Client: The target is an endonuclease/exonuclease/phosphatase domain-containing protein from Pentapetalae.

Target sequence: MHVQQELKDVKLWQVHTLVKGLEKIAASADIPMLVCGDFNSIPGSATHSLLAAGKVDPMHPDLQVDPLGILRPVTKLAHHLPLVSAYSAIGRLGVGLGFEQQKRRIDPTTNEPLFTNYTRDFIGTHDYIFYSADSLTIESLLELLDENSLRKDTALPSPEWSSDHIALLAEFRCKSRTKHSLGIGFPGEKKKIKKSAGTSSKE

Starting minibinder: EINLSPNAQEYIDEDGARVVVLTAPSGTEVTIRFDPDDPDRFTFLVESDSEVESDELPIAIIRRPDGSLLVVAA

Backbone model:
Amino acid sequence: MHVQQELKDVKLWQVHTLVKGLEKIAASADIPMLVCGDFNSIPGSATHSLLAAGKVDPMHPDLQVDPLGILRPVTKLAHHLPLVSAYSAIGRLGVGLGFEQQKRRIDPTTNEPLFTNYTRDFIGTHDYIFYSADSLTIESLLELLDENSLRKDTALPSPEWSSDHIALLAEFRCKSRTKHSLGIGFPGEKKKIKKSAGTSSKE
Amino acid sequence: EINLSPNAQEYIDEDGARVVVLTAPSGTEVTIRFDPDDPDRFTFLVESDSEVESDELPIAIIRRPDGSLLVVAA
Repeated sequence: MHVQQELKDVKLWQVHTLVKGLEKIAASADIPMLVCGDFNSIPGSATHSLLAAGKVDPMHPDLQVDPLGILRPVTKLAHHLPLVSAYSAIGRLGVGLGFEQQKRRIDPTTNEPLFTNYTRDFIGTHDYIFYSADSLTIESLLELLDENSLRKDTALPSPEWSSDHIALLAEFRCKSRTKHSLGIGFPGEKKKIKKSAGTSSKE
Repeated sequence: EINLSPNAQEYIDEDGARVVVLTAPSGTEVTIRFDPDDPDRFTFLVESDSEVESDELPIAIIRRPDGSLLVVAA
């Protein structure tokens, strides 16, 4: 177990910095947002707790190692974004006939998948889709795989497959926008505001 | 600075849906597909590649009121 646990403090700090930046953007409107990818952080870690609960327990073990002093004061590791993990909905909402099979693939303690990463050396959840639940609703989720499906029906879980991570897919619908912004200080003109925000290439 | 910047590609698929693909340096791909008949409906696909991304930051995406996307890389 060499060198695998360092950088937890850096990851937590980086994710905290990201969500505080998003918080500033969201403060002016209820804006649909998503935070996703491989967080290299298991459910119940400080990073996951920050995202899923909006705060971190000051006594969390992940806070014990802070050689750079970047996690202090720990009370600042918090945000007010209404972020929810998309796949936690299976544990909460699970209605319908296929519900029990999928719910068995969710850890009831964390409401996250039992795994999204399945290798010889590691089985656990590192991938998430977090979404702003006040502006987005989930309409569907791609079913999770179980361990038997990986061994039997996919030929095998092997290094030759494209990834040792399970793909996550969620279908969203934006909630009503008419209660936003009623135009005050929000011109919607394309020429000024878009220049300050859009640098990514678009059509 | 982490040196992780997703590349973005956009296209219209055969059903007329706008598709945006964000590719991280690790090879992780995020695909956003907008419903061609309902601009408020979209799918969000994450396909992670674990080989290099232990230090990779998550991708944050904001959808503005005009329908445009802002990608926030940390």

Consultant: All structures and outcomes here are computed predictions, untested by experiment.

Client: Take the binder mutations Phe42Leu, Thr43Leu and Arg64His. Phe42 packs against target Leu34, Leu136 and Phe172, Thr43 against target Glu171, and Arg64 has no stable partner. Is the target predicted to be bound less tightly?

Consultant: No, about equally tightly by prediction, so the starting design remains the running best. In a shifted pose, Leu42 keeps only Phe172, including their backbone hydrogen bond. Leu43 adds target Leu169, perhaps compensating, and His64 grazes target Cys174.

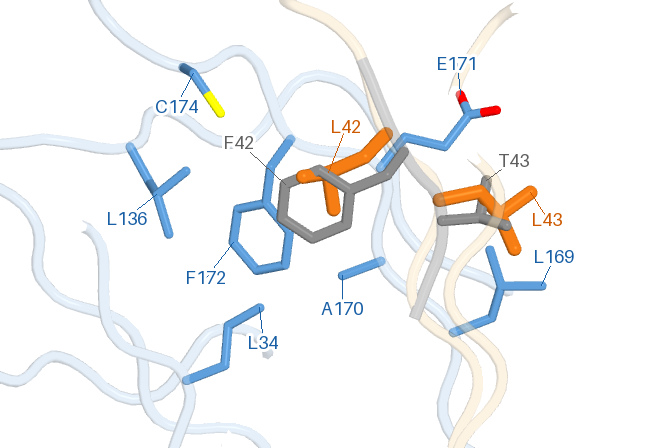
Phe42Leu and Thr43Leu near target Leu34, Leu136, Leu169, Glu171 and Phe172, with old side chains gray, new ones orange and target residues blue. In every panel, a dashed line is a polar contact in that particular model; the text goes by what most predictions agree on, which may be fewer bonds.

Client: What is the net effect of Glu10Lys, Ile61Val and Ile62Phe? Glu10 makes no steady contact, Ile61 pairs with target Leu34's backbone, and Ile62 rests on target Leu22, Ile25 and Ile31.

Consultant: No net effect is predicted. The pose shifts and none of the new residues engages the target, suggesting that this end of the binder's strand is dispensable.

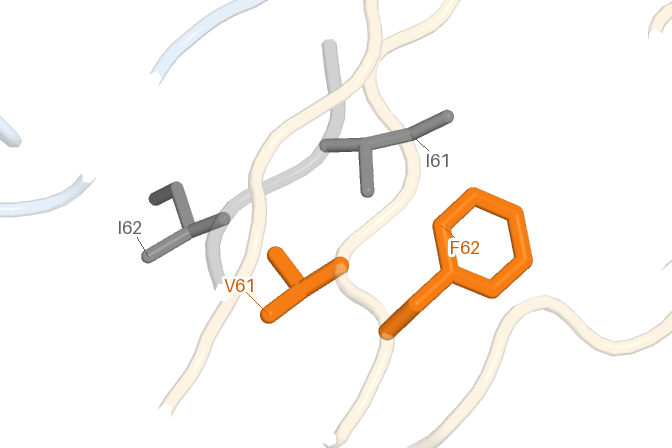
Ile61Val and Ile62Phe, with the old binder overlaid on the new pose and no target residue near enough to draw.

Client: Is Glu10Tyr with Phe44Trp expected to gain or lose affinity? Glu10 is free, while Phe44 sits among target Leu34, Cys36, Ile129 and Phe172.

Consultant: It is expected to lose affinity. Tyr10 touches nothing and Trp44 keeps the same partners, but the pose moves. The larger ring may fit this hydrophobic site less comfortably.

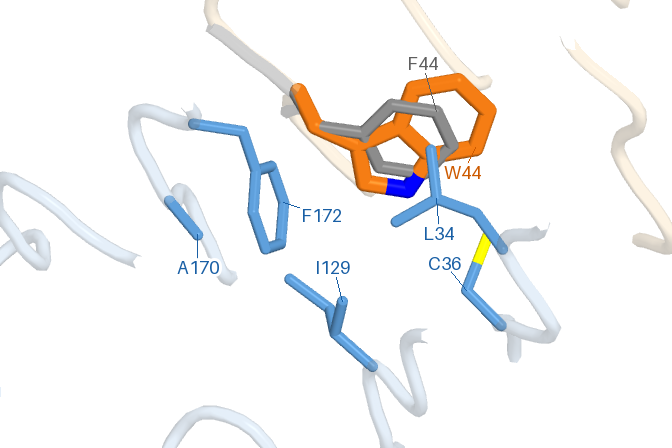
Phe44Trp among target Leu34, Cys36, Ile129 and Phe172.

Client: Binder Asp38 forms a salt bridge with target Arg173, and Phe42 occupies its hydrophobic patch. Do Asp38Tyr and Phe42Tyr raise, lower or preserve predicted binding?

Consultant: They lower predicted binding sharply. Tyr38 loses the bridge, Tyr42 gives up packing on target Leu34 and Phe172, and binder Arg41 loses its bridge to target Glu139. The missing charge or a hydroxyl in greasy surroundings could be responsible.

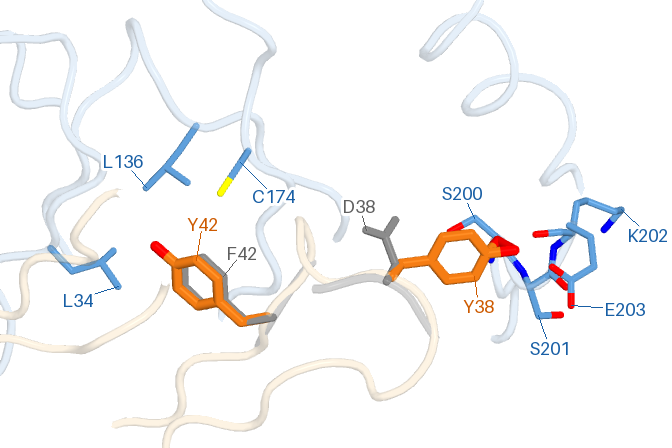
Asp38Tyr and Phe42Tyr near target Leu34, Leu136 and Cys174, with the old binder overlaid on the new pose.

Client: Would Arg18Trp with Arg41Asn loosen the binder's modelled grip? Arg18 has no steady partner; Arg41 bridges target Glu139 and Glu171 but lies near the like-charged target Arg173.

Consultant: No, the modelled grip stays the same. Asn41 hydrogen-bonds to target Glu171 and the backbone of Phe172, and Trp18 meets target Phe186. These contacts, plus relief from repulsion, may offset the lost bridges.

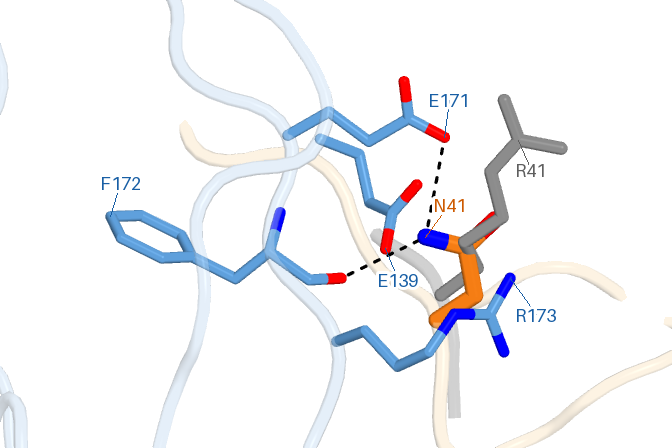
Arg41Asn beside target Glu139, Glu171, Phe172 and Arg173.

Client: Is the target expected to be bound less tightly after Phe42Pro and Ser68Ala? Besides packing, Phe42 pairs with target Phe172's backbone; Ser68 is uninvolved.

Consultant: Yes, less tightly in the prediction. The binder docks differently, with Pro42 disengaged and Ala68 brushing target Glu139, Phe172 and Arg173. Proline lacks a backbone NH, which probably disrupts strand pairing.

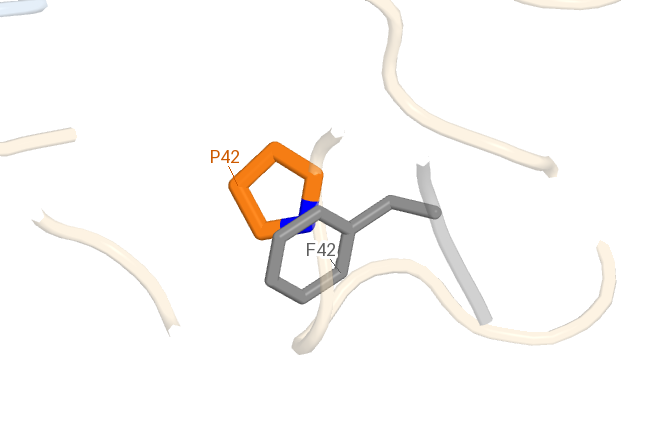
Phe42Pro, with the old binder overlaid on the new pose and no target residue within drawing range.

Client: What is the net effect of Ala8Tyr, Asp38Asn and Phe44Tyr? Ala8 contacts nothing, Asp38 bridges target Arg173, and Phe44 fills its hydrophobic site.

Consultant: A large predicted loss. Tyr8 and Asn38 find no partners, and Tyr44 loses target Cys36 and Ile129. Burying a hydroxyl is plausibly costly, though the broken salt bridge may contribute.

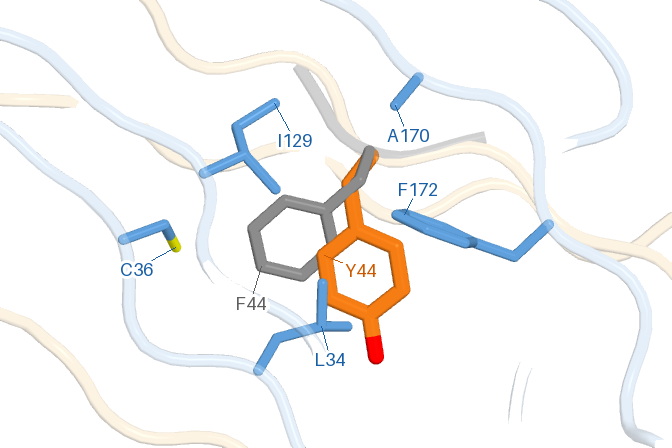
Phe44Tyr with target Leu34, Cys36, Ile129 and Phe172.

Client: Assess Arg18Lys, Ser48Thr and Leu57Met. Arg18 is free, Ser48 hydrogen-bonds to target Asp127 and Ser163 and touches His165, and Leu57 leans on target Gln14.

Consultant: Predicted affinity probably holds. Thr48 keeps those contacts and adds target Asp38, Met57 still meets Gln14, and Lys18 stays free. Threonine retains the hydroxyl that this polar spot seems to suit.

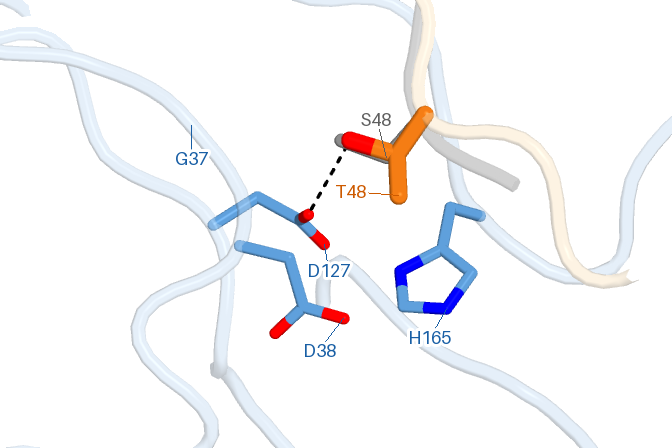
Ser48Thr near target Asp38, Asp127 and His165.

Client: Do Asp55Ser and Pro58Ala raise, lower or preserve computed binding? Asp55 grazes target Leu7 and Lys11; Pro58 packs against target Val15, Val35 and Phe39.

Consultant: They raise predicted binding, and this variant becomes the running best. The pose shifts: Ser55 pairs with target Asp38's backbone, Ala58 settles on the helix residues Leu18 and Leu22 of the target, and binder Ser54 reaches target Lys11 and Phe39. Removing proline may let the strand pair in a new register, though neither mutation is tested alone.

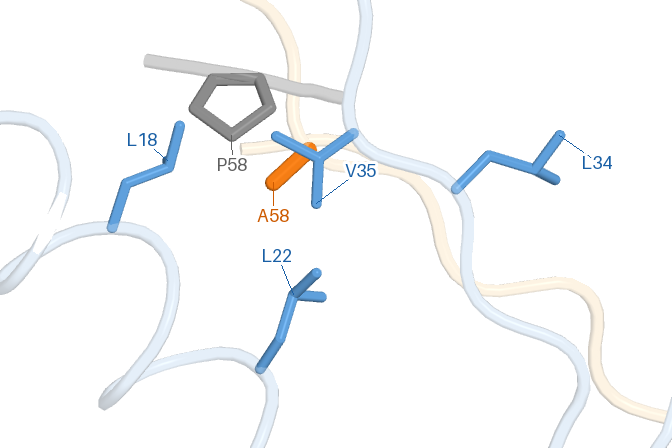
Pro58Ala near target Leu18, Leu22, Leu34 and Val35, with the old binder overlaid on the new pose.

Client: Would adding Glu47Gln and Ser50Glu loosen the predicted grip? Glu47 only brushes target Ala167, and Ser50 target Ser163, Asp164 and His165.

Consultant: No, the computed grip is unchanged. Both replacements make only glancing contacts, which may explain why a glutamate is tolerated near target Asp38 and Asp164.

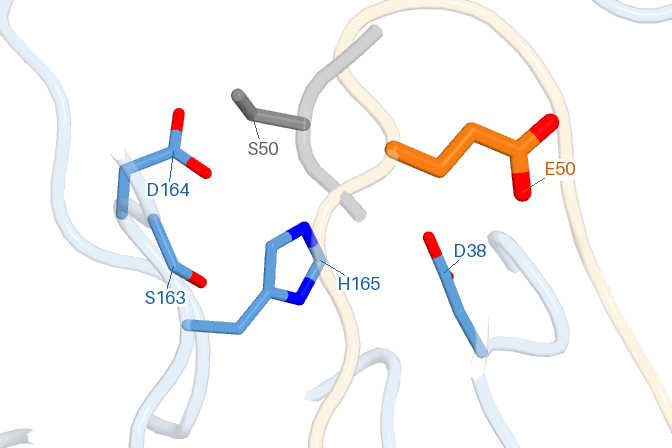
Ser50Glu near target Asp38, Ser163, Asp164 and His165.

Client: Is the target predicted to be bound less tightly after Ala24Lys, Val52Asp and Glu56Gln? Ala24 is free, Val52 grazes target Asp38, and Glu56 bridges target Lys11 and packs on Phe39.

Consultant: No, more tightly by prediction, making this the running best. Gln56 keeps Phe39 without the bridge, Asp52 skims target Gln4, Glu6 and Asn40, and Lys24 stays free. Binder Ser50 gains a hydrogen bond to target Asp38, while Ser54 loses one to Lys11. These contacts do not clearly explain the gain.

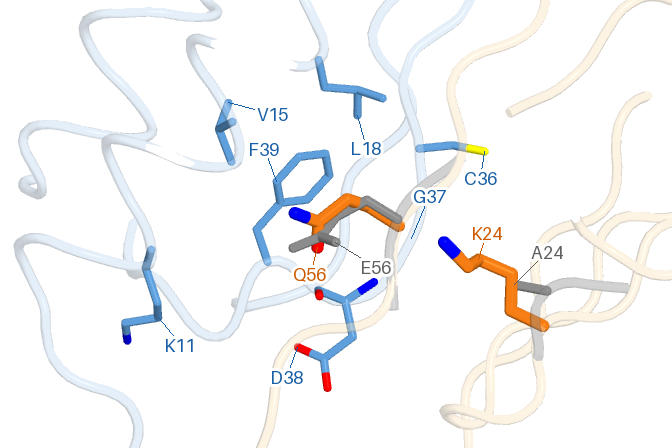
Glu56Gln and Ala24Lys, with target Lys11, Asp38 and Phe39 among the residues drawn.

Client: What is the net effect of Ser50Thr, Ser55Asn and Leu57Ala? Ser50 hydrogen-bonds to target Asp38, while Ser55 and Leu57 pair with the backbones of target Asp38 and Cys36.

Consultant: A net loss in predicted binding. Both backbone pairings survive, but Thr50 loses its hydrogen bond and merely grazes target Ser163. Alanine might also support the strand less well than leucine.

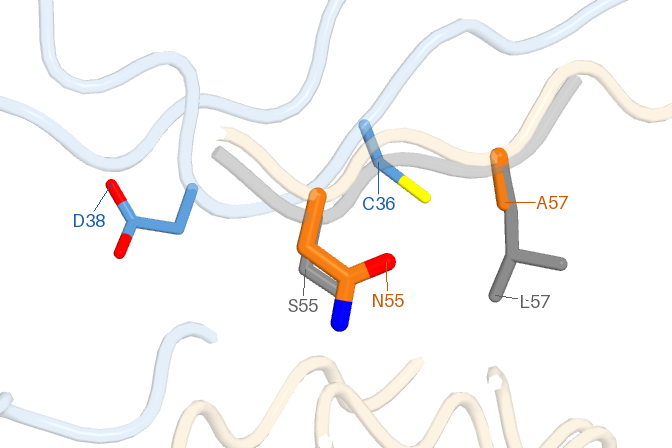
Ser55Asn and Leu57Ala opposite target Asp38 and Cys36.

Client: Is Glu53Thr with Ala58Tyr likely to gain or lose predicted affinity? Glu53 skims target Glu6, Asp38 and Asn40; Ala58 touches target Leu18 and Leu22.

Consultant: Likely neither, by prediction. Tyr58 adds target Val19 and Val35, and Thr53 only grazes target Asp38. There seems to be room for a ring at 58, without evident benefit.

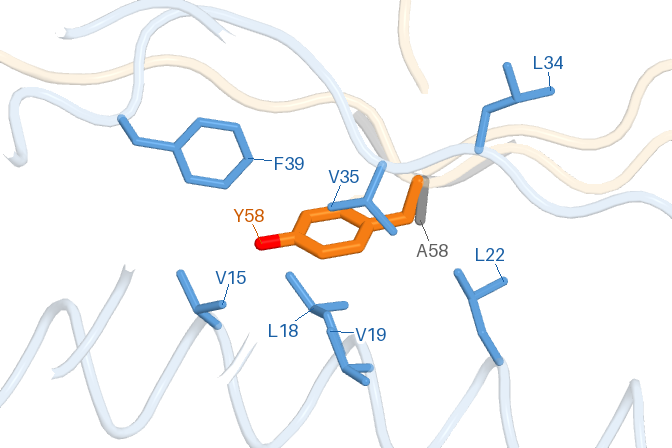
Ala58Tyr among target Leu18, Val19, Leu22 and Val35.

Client: Do Asp52Val, Leu57Ile and Ala58Pro raise, lower or preserve modelled binding? Asp52 lightly touches target loops, Leu57 pairs with target Cys36, and Ala58 meets the target helix.

Consultant: They lower it in the prediction. Pro58 loses the helix, Ile57 trades its backbone pairing for packing on target Leu18, and Val52 grazes target Asp38. This fits proline disturbing the strand, although reverting position 52 could also matter.

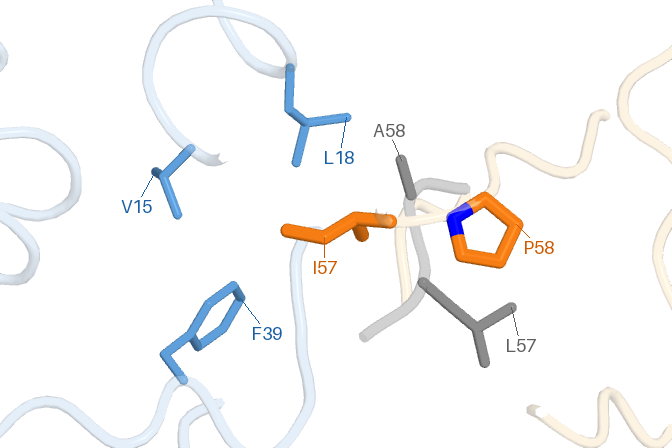
Leu57Ile and Ala58Pro near target Val15, Leu18 and Phe39, with the old binder overlaid on the new pose.

Client: Would Leu57Glu with Ala60Val loosen the computed grip? Leu57 pairs with target Cys36, and Ala60 lightly touches target Ile25, Ile31, Pro32 and Met33.

Consultant: Yes, the modelled grip loosens. Glu57 keeps the pairing, Val60 still makes only light contact, and binder Ser50 loses its hydrogen bond. A charge beside this largely hydrophobic strand may be unwelcome.

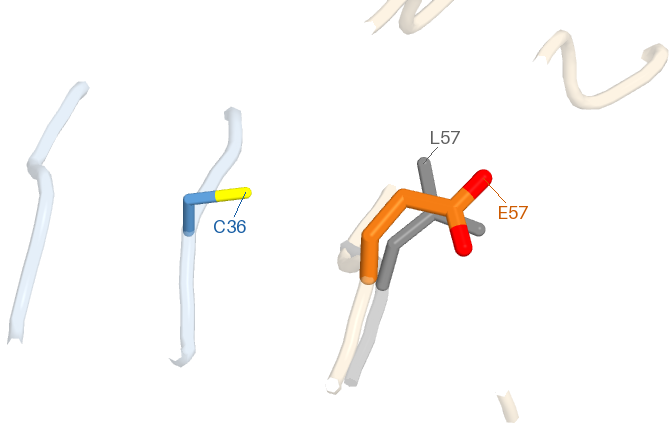
Leu57Glu opposite target Cys36.

Client: Is the target expected to be bound less tightly after Glu53Asp, Ala60Ile and Ile61Met? Glu53 and Ala60 touch it only lightly, and Ile61 pairs with target Pro32's backbone.

Consultant: No, predicted binding is about equal. Ile60 packs against target Ile25, Ile31 and Met33, Met61 adds packing on Pro32, and Asp53 stays peripheral. Binder Ser50's hydrogen bond and Phe42's contact with target Cys174 disappear, perhaps cancelling any benefit.

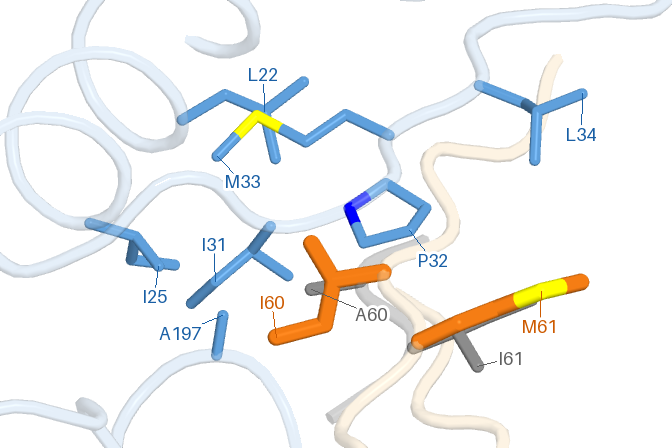
Ala60Ile and Ile61Met beside target Ile25, Ile31, Pro32 and Met33.

Client: What is the net effect of Glu1Asp, Asp38Thr and Pro65Thr? Of the old residues, only Asp38 engages the target, bridging Arg173.

Consultant: No net effect is expected. Asp1 and Thr65 stay free and Thr38 only brushes Arg173, but binder Asp40 takes over the salt bridge. That rescue may distinguish this variant from those carrying Tyr38 or Asn38, which also altered a phenylalanine.

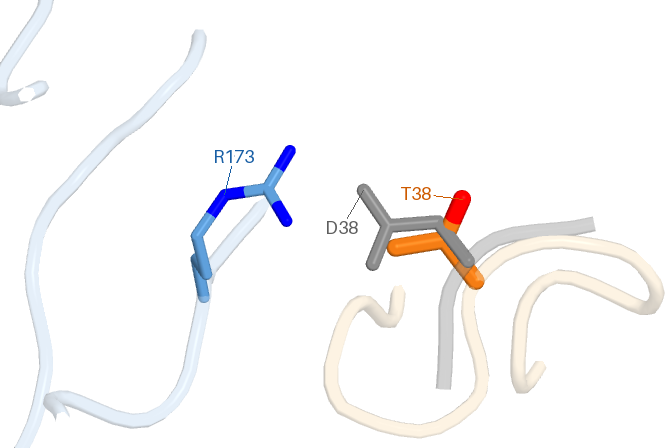
Asp38Thr beside target Arg173.

Client: Assess Asp49Ser with Ser54Thr. Asp49 touches target Ser163 near the like-charged Asp164; Ser54 hydrogen-bonds to target Glu6 and packs against Phe39.

Consultant: Predicted affinity probably holds. Ser49 sheds the repulsion but hardly reaches Ser163. Thr54 keeps Phe39, touches target Lys11 and hydrogen-bonds to target Gln14 instead, apparently an even exchange.

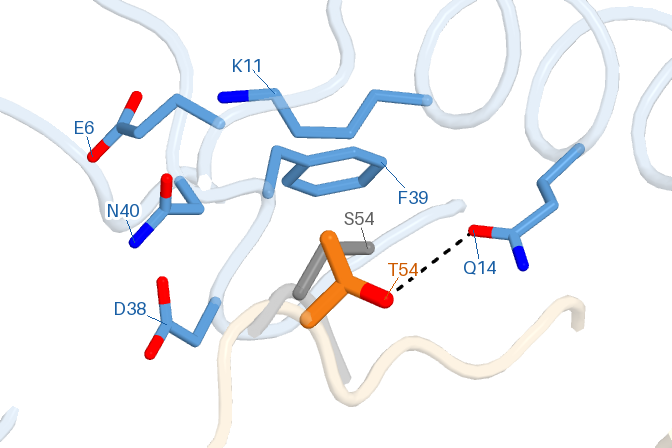
Ser54Thr among target Glu6, Lys11, Gln14 and Phe39.

Client: Which design is best overall?

Consultant: The one carrying Asp55Ser and Pro58Ala plus Ala24Lys, Val52Asp and Glu56Gln. It is predicted to bind better than the start, with a confidently modelled interface.

Final sequence: EINLSPNAQEYIDEDGARVVVLTKPSGTEVTIRFDPDDPDRFTFLVESDSEDESSQLAIAIIRRPDGSLLVVAA

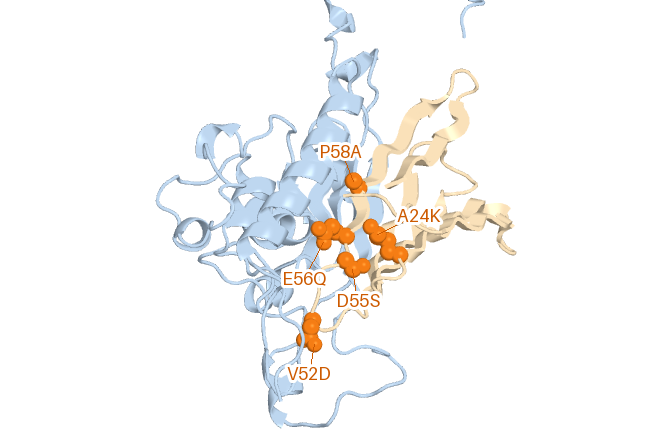
The final complex, with the target pale blue, the binder pale orange and side chains that differ from the start as orange spheres.

Client: What does this target want from a binder?

Consultant: The predictions favor pairing along two target strands: binder residues 40 to 46 with target Leu168 to Cys174, and binder 55 to 61 with target Pro32 to Asp38. On the binder, they favor phenylalanine at 44, phenylalanine or leucine at 42, a small hydroxyl side chain at 48 and 54, leucine at 57, and an acid at 38 or 40 facing target Arg173. Alanine suffices at 58, and extra packing there or at 60 brings no clear gain.

They disfavor proline at 42 or 58, tyrosine at 42 or 44, tryptophan at 44, and alanine, isoleucine or glutamate at 57. Every variant combines mutations, so these individual preferences remain inferences.